Reading a designed interface on ribonuclease VapC, one mutation at a time

The target is ribonuclease VapC from Candidatus Paceibacterota.

Target sequence: MVVLDTNIIIDHLRLQEAAQQSELEYLTSKYPDAKLGLSVISIQELFEGKSTKNARKLAALYKIIKPLLVLECDTKIAKRAGELARDTSVAITFADAAIAATALEHNSQLATLNTKHFSHIAKLRLAKLQQSLLLF
Starting binder sequence: HKTRAELTSEFFDMLISLAADYASEQEAAGEDTDDLMAALRAILAAHDEGDPDKGVAIFMAAIRRSNDPEQEAKLRREAGKFERLGIVKIPN

Backbone model:
């Protein structure tokens, strides 16, 4: 399983408007047999967006989320997220800590456009994105 | 040859598109869309439950509250093929 950071979904929504291939589409083709997971914390972040007041954008968002495995933030994940935030020397947001803890507790890679936010977290594996292949 | 699950998914794609478009059209016309947005959210929940009868009933009720017989006729036309296939029952 690959756990998606919120910005992978936001990137997909933005690029659909521009008719461009997204990192979500790349990951779907790269991991055809693996589940793509989304933290419930990412659900909260997505619905903070004012675009969810727009009927067509709300419908588009639901269509993107429907095939994803929504991952709950249970007590184990919450404790792990707290420990990550406690032990980091680099400031980490509530959401980033919860998303990182979700990936760790599910023994999963994390797909994110903000690799610098997560690169210092021990044992966290970052999925290779299409943009990283284009650097060479 | 499509399965019942595939036809139900196609029905919901059509229903959600119709409801989102109707809400957008009413907003562009300067109408209050709070009722239609609530209906759209309930249709999305009916999709998650796999309940096409509930989904169409929610949208039909919202159209009737808006007193829009043209939109009701459009829903009956677009949903009619799914009713003939036994996927959904359109409210009278």
């Amino acid at each position: 399983m690959v756990v998606l950071d919120t910005n992978i979904i936001i990137d997909h929504l933005r690029l659909q408007e521009a008719a461009q291939q997204s990192e979500l589409e790349y990951l779907t083709s790269k991991y055809p047999d693996a589940k793509l997971g989304l933290s419930v914390i990412s659900i909260q972040e997505l619905f903070e967006g004012k675009s969810t007041k727009n009927a067509r954008k709300l419908a588009a968002l639901y269509k993107i989320i429907k095939p994803l495995l929504v991952l709950e933030c249970d007590t184990k994940i919450a404790k792990r997220a707290g420990e990550l935030a406690r032990d980091t020397s680099v400031a980490i947001t509530f959401a980033d800590a919860a998303i990182a803890a979700t990936a760790l507790e599910h023994n999963s890679q994390l797909a994110t456009l903000n690799t610098k936010h997560f690169s210092h977290i021990a044992k966290l594996r970052l999925a290779k994105l299409q943009q990283s292949l284009l650097l060479f | 040859h499509k399965t019942r699950a595939e036809l139900t998914s196609e029905f919901f794609d059509m229903l959600i598109s119709l409801a989102a478009d109707y809400a957008s059209e009413q907003e562009a016309a300067g109408e209050d869309t709070d009722d239609l947005m609530a209906a759209l959210r309930a249709i999305l929940a009916a999709h998650d439950e796999g309940d096409p009868d509930k989904g169409v009933a929610i949208f039909m009720a919202a159209i009737r509250r808006s007193n829009d017989p043209e939109q009701e006729a459009k829903l009956r036309r677009e949903a009619g093929k799914f009713e003939r296939l036994g996927i959904v029952k359109i409210p009278n």

Nobody has made or tested any binder described here; the structures and the effects on binding are all computed predictions.

Trial 1 makes one mutation in the binder's helix 1, S24D. Predicted affinity is compromised, so the parent (the best design so far) stays as it is. The parent's Ser24 rests against the target's Arg56, and Asp24 forms a salt bridge with that same arginine. An acid facing a base looks like a gain, and the contacts don't explain why it isn't one here.

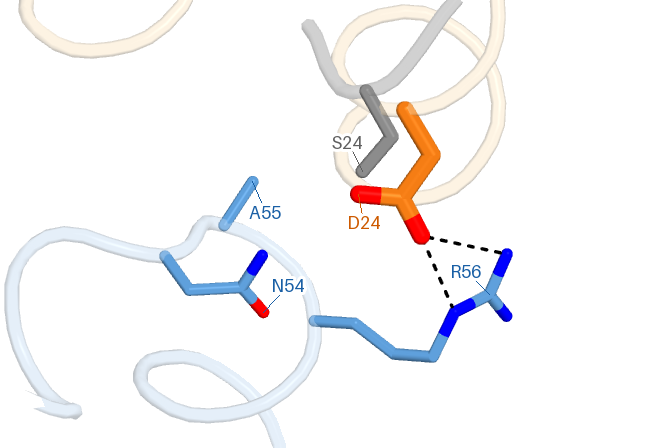
Close-up of S24D, with the old side chain in gray, the new one in orange, and the target's Asn54, Ala55 and Arg56 in blue. In every panel, a dashed line is a polar contact in that particular model; the description keeps to bonds found in a majority of the models.

Trial 2 is D21K, also in helix 1. Built from the parent, this variant is predicted to be much the weaker binder, and it is dropped. The binder's Asp21 makes a salt bridge with the target's Arg56. Lys21 has no position the model is sure of. The likely reason is charge: lysine and arginine are both positive and should repel each other.

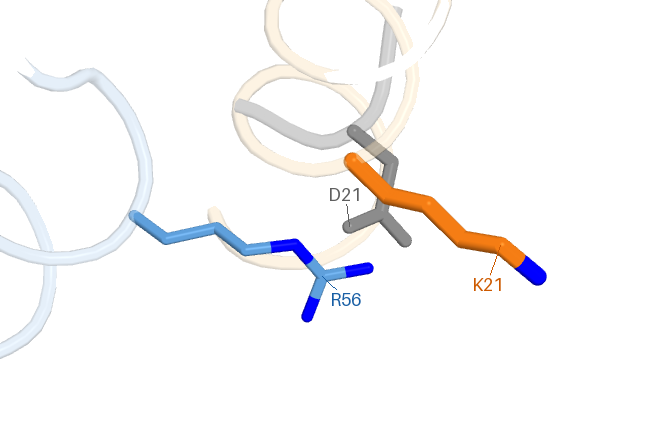
Close-up of D21K beside the target's Arg56.

Trial 3 brings two mutations together, A23I/H47D, one in each helix. The model renders this binder stickier toward the target, and the pair becomes the new parent. In helix 1, Ala23 only grazes the target's Ala55, while Ile23 sits firmly against it. In helix 2, His47 lies against the target's Lys66; Asp47 adds a salt bridge to that lysine and a hydrogen bond to Tyr62. Elsewhere, the binder's Ser9 gains a hydrogen bond to Lys66, and Ile16 reaches Tyr62. More greasy contact and a well-placed negative charge are both plausible causes, but this trial can't separate them.

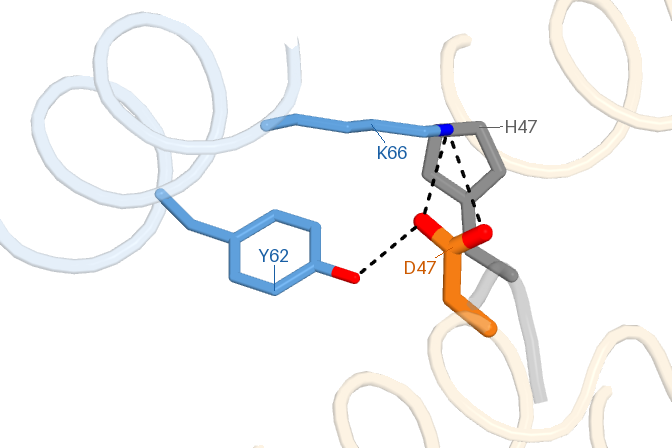
Close-up of H47D with the target's Tyr62 and Lys66.

Trial 4 is L44F, in the middle of helix 2. With it, the complex is predicted to be tighter, and Phe44 is carried forward. Leu44 touches the target's Leu58 and Tyr62, and its backbone hydrogen-bonds to Tyr62. Phe44 keeps all of that and adds Ala59, probably because its side chain is larger. Ser9's hydrogen bond to Lys66 disappears, without cancelling the predicted gain.

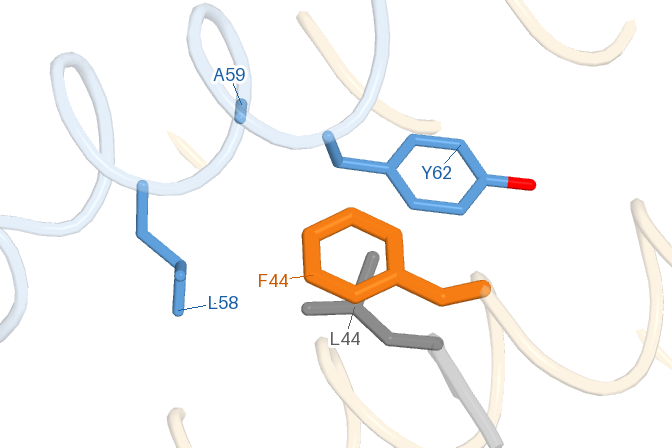
Close-up of L44F with the target's Leu58, Ala59 and Tyr62.

Trial 5 returns to helix 1 with S24V. Against the target, it is predicted to perform about on a par with the parent, which is kept. Ser24 now makes only glancing contact with the target's Ala55 and Arg56; Val24 settles more firmly on Arg56. That extra contact seems to be worth little, perhaps because valine offers the arginine's charge nothing to pair with.

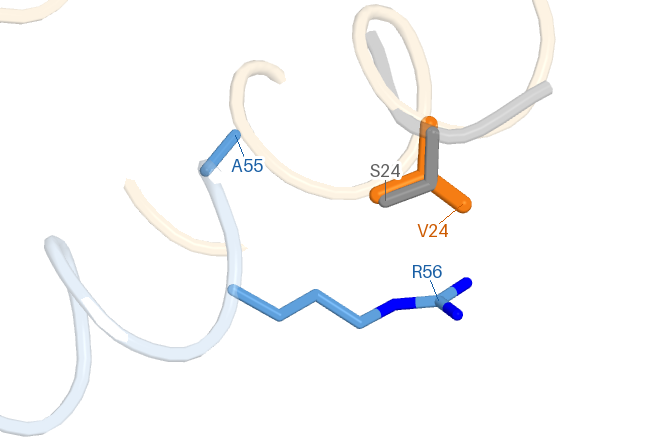
Close-up of S24V with the target's Ala55 and Arg56.

Trial 6 combines I23Y/D47E, across both helices. Binding probably deteriorates, and sharply, so the parent stands. The contacts give little warning. Tyr23 still lies against the target's Ala55, as Ile23 does, and Glu47 keeps Asp47's salt bridge to Lys66 and its hydrogen bond to Tyr62. Met37 even picks up Leu58. Both new side chains are larger than the old ones, which may strain the fit, but the listed contacts don't show it, and the two mutations can't be told apart.

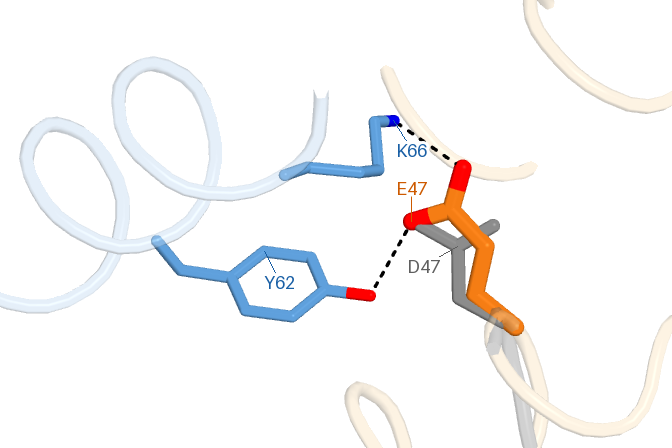
Close-up of D47E with the target's Tyr62 and Lys66.

Trial 7 pairs S24A/A42G. Predicted affinity is essentially unaltered, and the parent is kept. Ala24 rests on the target's Arg56, where Ser24 had only brushed it and Ala55. Position 42, in helix 2, has no steady contact with the target before or after, so a small change there would not be expected to alter the interface directly.

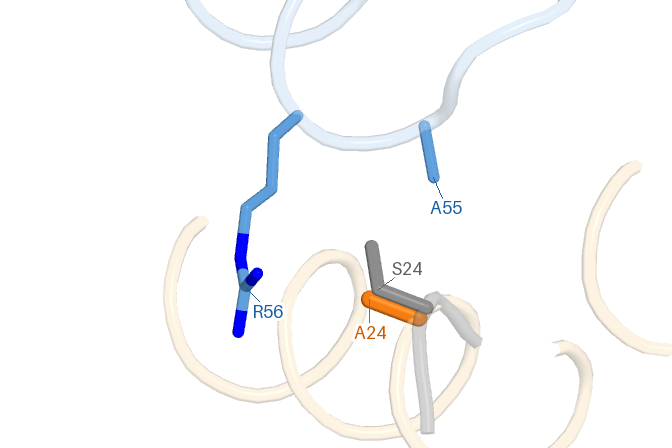
Close-up of S24A with the target's Ala55 and Arg56.

Trial 8 is D21G. Built from the parent, it is predicted to be neither clearly stronger nor clearly weaker, and it is not adopted. Asp21's salt bridge with the target's Arg56 is gone, and Gly21 barely meets that residue. The binder's Ser24, however, gains a hydrogen bond to Arg56, which may make up for the loss. Set beside D21K, this suggests that losing the negative charge is tolerable, while putting a positive one in its place is not.

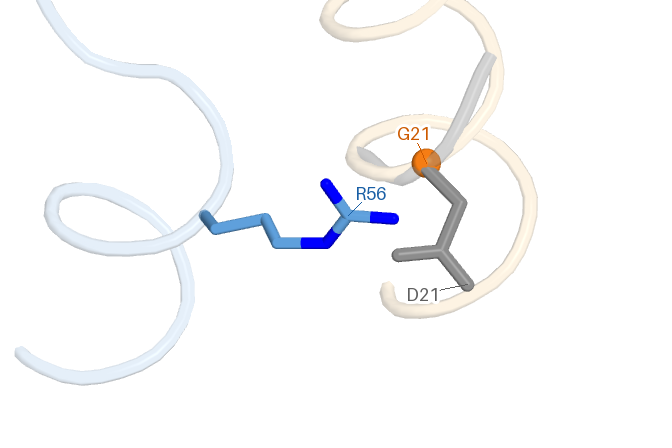
Close-up of D21G beside the target's Arg56.

Trial 9 is D47Q, in helix 2. The model makes this binder less sticky toward the target, and Asp47 stays. Gln47 still touches the target's Lys66 but loses the salt bridge, as a neutral side chain must, along with the contacts to Tyr62. Neighboring Asp48 takes up a salt bridge with Lys66, and Ile16 lets go of Tyr62. The missing charge at 47 is the likeliest reason, and Asp48 doesn't appear to compensate fully.

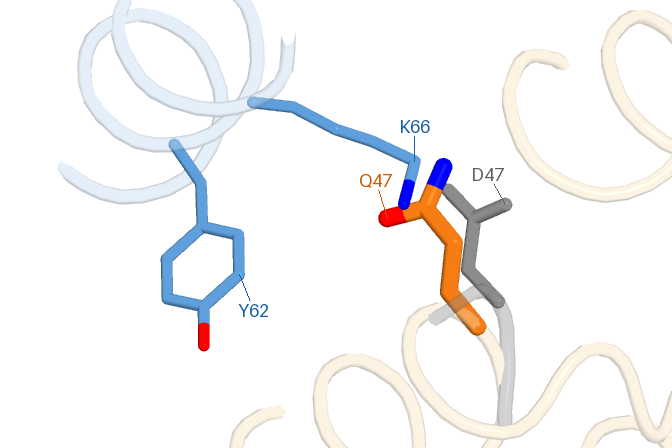
Close-up of D47Q with the target's Tyr62 and Lys66.

Trial 10 places S9N/S17D together in helix 1. With both in place, the complex is predicted to be tighter, and this becomes the new parent. Neither serine has a steady contact with the target beforehand. Afterward, Asn9 hydrogen-bonds to Lys66 and Asp17 forms a salt bridge with Lys63. An acid opposite a lysine is a natural match, though the trial doesn't show how much each mutation contributes.

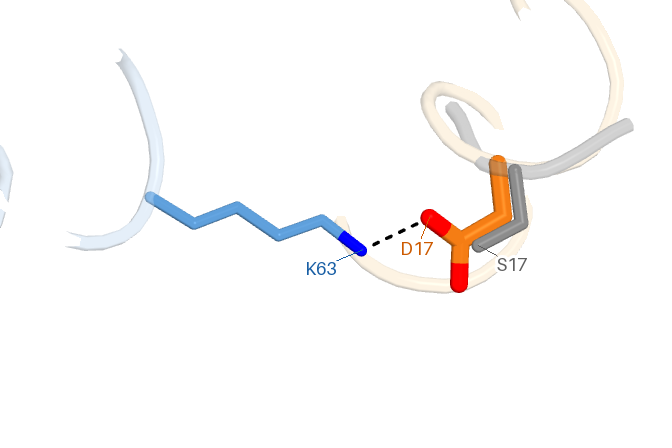
Close-up of S17D beside the target's Lys63.

Trial 11 trims both helices with A20G/L40A. This form is predicted to perform far worse than the parent, which is retained. Ala20 sits against the target's Ala55 and Arg56, and Gly20 hardly touches them. Leu40 covers Ala55, and Ala40 reaches nothing steadily. Phe44 also loses Ala59. New contacts from Asp13 and Asp17 to the target's lysines don't rescue the design. Lost nonpolar surface is the probable cause, shared between the two positions in unknown proportion.

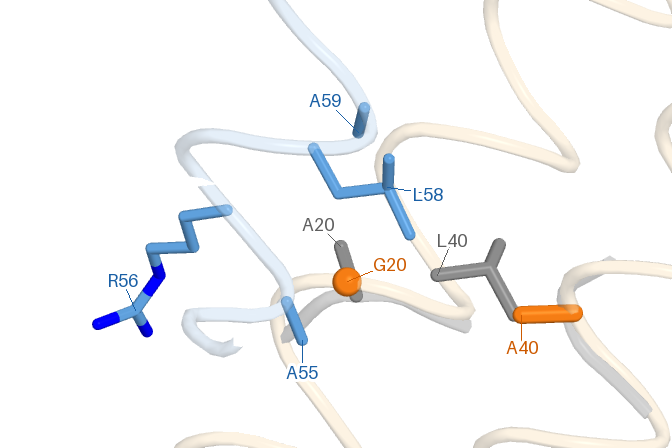
Close-up of A20G and L40A with the target's Ala55, Arg56, Leu58 and Ala59.

Trial 12 is F44W. Binding probably deteriorates by a wide margin, and Phe44 remains. Trp44 still lies against the target's Leu58 and Tyr62, but loses Ala59 and the backbone hydrogen bond to Tyr62. Leu40 also lets go of Ala55, and Ile16 of Lys63. Tryptophan is aromatic too, so its greater bulk is the likelier problem.

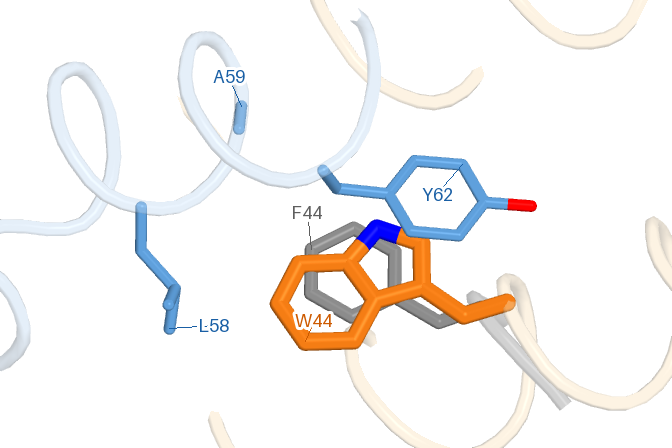
Close-up of F44W with the target's Leu58, Ala59 and Tyr62.

Trial 13 joins L40Y/F44L in helix 2. Predicted affinity is badly compromised, and the parent holds. Leu44 keeps the target's Leu58 and Tyr62 but gives up Ala59. Tyr40 exchanges Leu40's nonpolar contact with Ala55 for a hydrogen bond to that residue's backbone, and leans on Leu58. The smaller side chain at 44 and the bulkier, more polar one at 40 may both contribute.

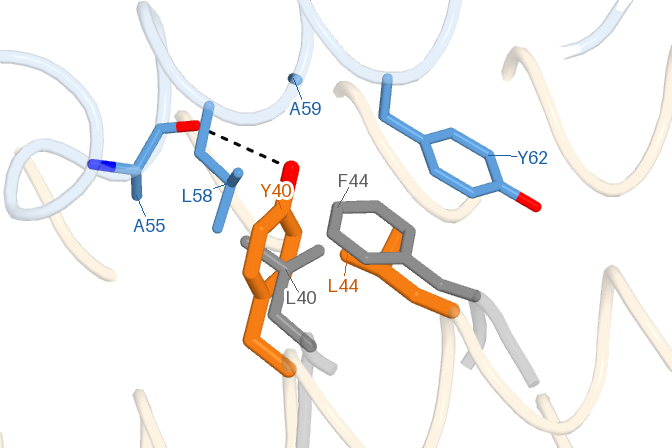
Close-up of F44L and L40Y with the target's Ala55, Leu58, Ala59 and Tyr62.

Trial 14 combines A20F/F44M. Built from the parent, it is predicted to be by far the weaker binder, and it is set aside. The model can't place either new side chain with confidence, so there are no reliable contacts to compare. Phenylalanine is much larger than the alanine it replaces against Ala55 and Arg56, so crowding is possible at 20.

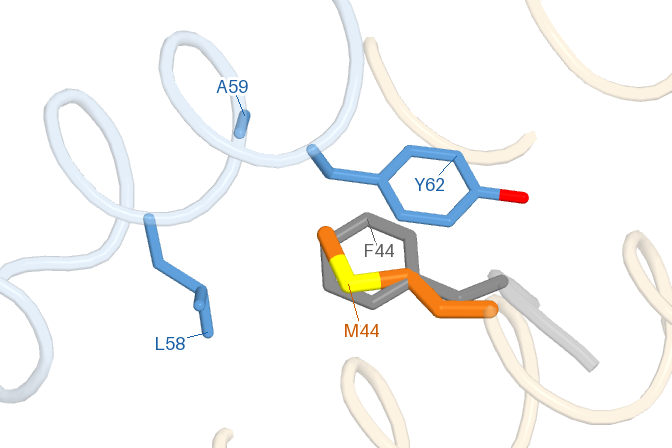
Close-up of F44M with the target's Leu58, Ala59 and Tyr62.

Trial 15 is L40V/F44M. The model renders it less sticky toward the target, and the parent is unchanged. Met44 is placed clearly this time: it keeps Leu58, Tyr62 and the backbone hydrogen bond, but not Ala59. Val40, shorter than leucine, loses Ala55 and just grazes Leu58. Reduced reach at both positions fits the result.

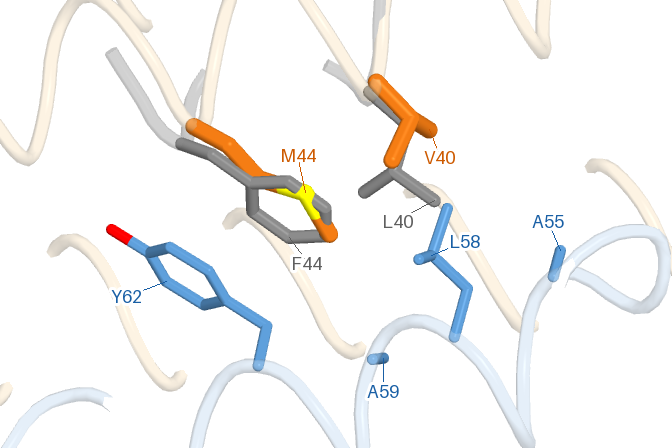
Close-up of F44M and L40V with the target's Ala55, Leu58, Ala59 and Tyr62.

Trial 16 is N9W, in helix 1. With it, the complex is predicted to be about the same, and Asn9 stays. Trp9 trades the hydrogen bond to the target's Lys66 for broad contact with the same residue. The two kinds of contact may simply be worth a similar amount here.

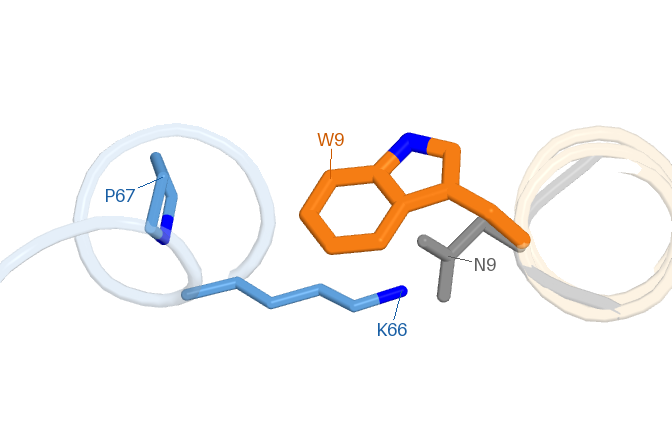
Close-up of N9W with the target's Lys66 and Pro67.

Trial 17 is R41G, in helix 2. It is predicted to perform about on a par with the parent, which is kept. Arg41 only skims the target's Leu58, and Gly41 has no steady contact, so there was little to lose.

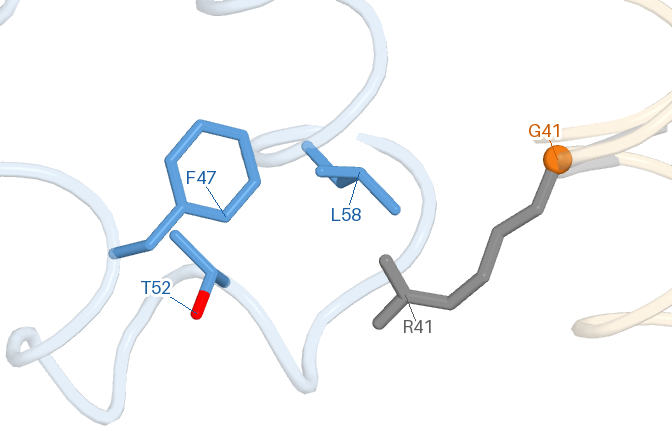
Close-up of R41G with the target's Phe47, Thr52 and Leu58.

Trial 18 is I16L/M37Q, across the two helices. Binding probably deteriorates, and neither mutation is kept. Leu16 holds on to the target's Tyr62 and Lys63 but loses Ala59. Gln37 gives up Met37's contact with Ala55, and a polar side chain is a poor match for alanine. Which change matters more is unresolved.

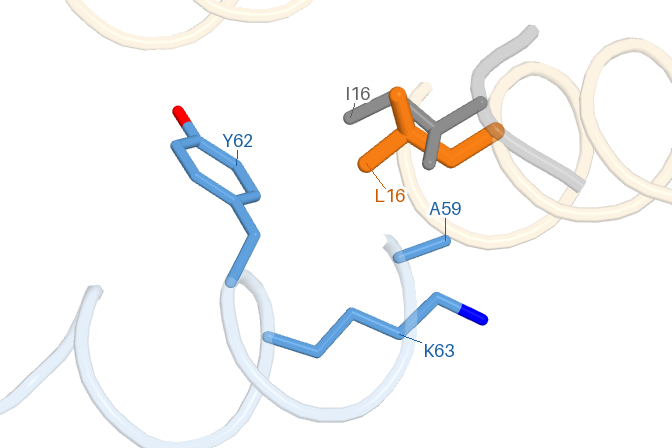
Close-up of I16L with the target's Ala59, Tyr62 and Lys63.

The best design is therefore the parent from trial 10, carrying S9N/S17D/A23I/L44F/H47D. It is predicted to be far better than the start.

Final binder sequence: HKTRAELTNEFFDMLIDLAADYISEQEAAGEDTDDLMAALRAIFAADDEGDPDKGVAIFMAAIRRSNDPEQEAKLRREAGKFERLGIVKIPN

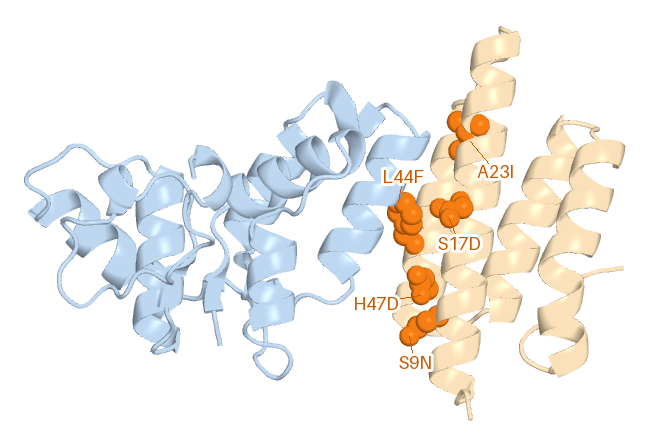
The whole final complex, with the target in pale blue, the binder in pale orange, and the side chains that differ from the start as orange spheres.

What does this target want from a binder? The predictions favor a nonpolar strip facing the target's Ala55, Leu58, Ala59 and Tyr62, flanked by acids that meet its lysines and Arg56. Position 44 is the most demanding: phenylalanine is favored over leucine and tryptophan, and probably over methionine, which appeared only alongside other mutations. Leucine at 40 and a small alanine at 20 also look right, though neither was varied alone. The same caution applies to isoleucine at 16 and 23 and methionine at 37.

Among the charges, Asp47 is the best supported, since neutral glutamine is predicted to be weaker there. Asp17 opposite Lys63 came in with Asn9, so its own share is uncertain, and Asn9 can apparently become tryptophan at little cost. At 21, aspartate suits Arg56 and glycine is tolerated, but lysine is one to avoid. Position 24 accepts serine or valine, and probably alanine, but not aspartate, a reminder that adding a salt bridge doesn't guarantee a better prediction. Arginine at 41 appears dispensable.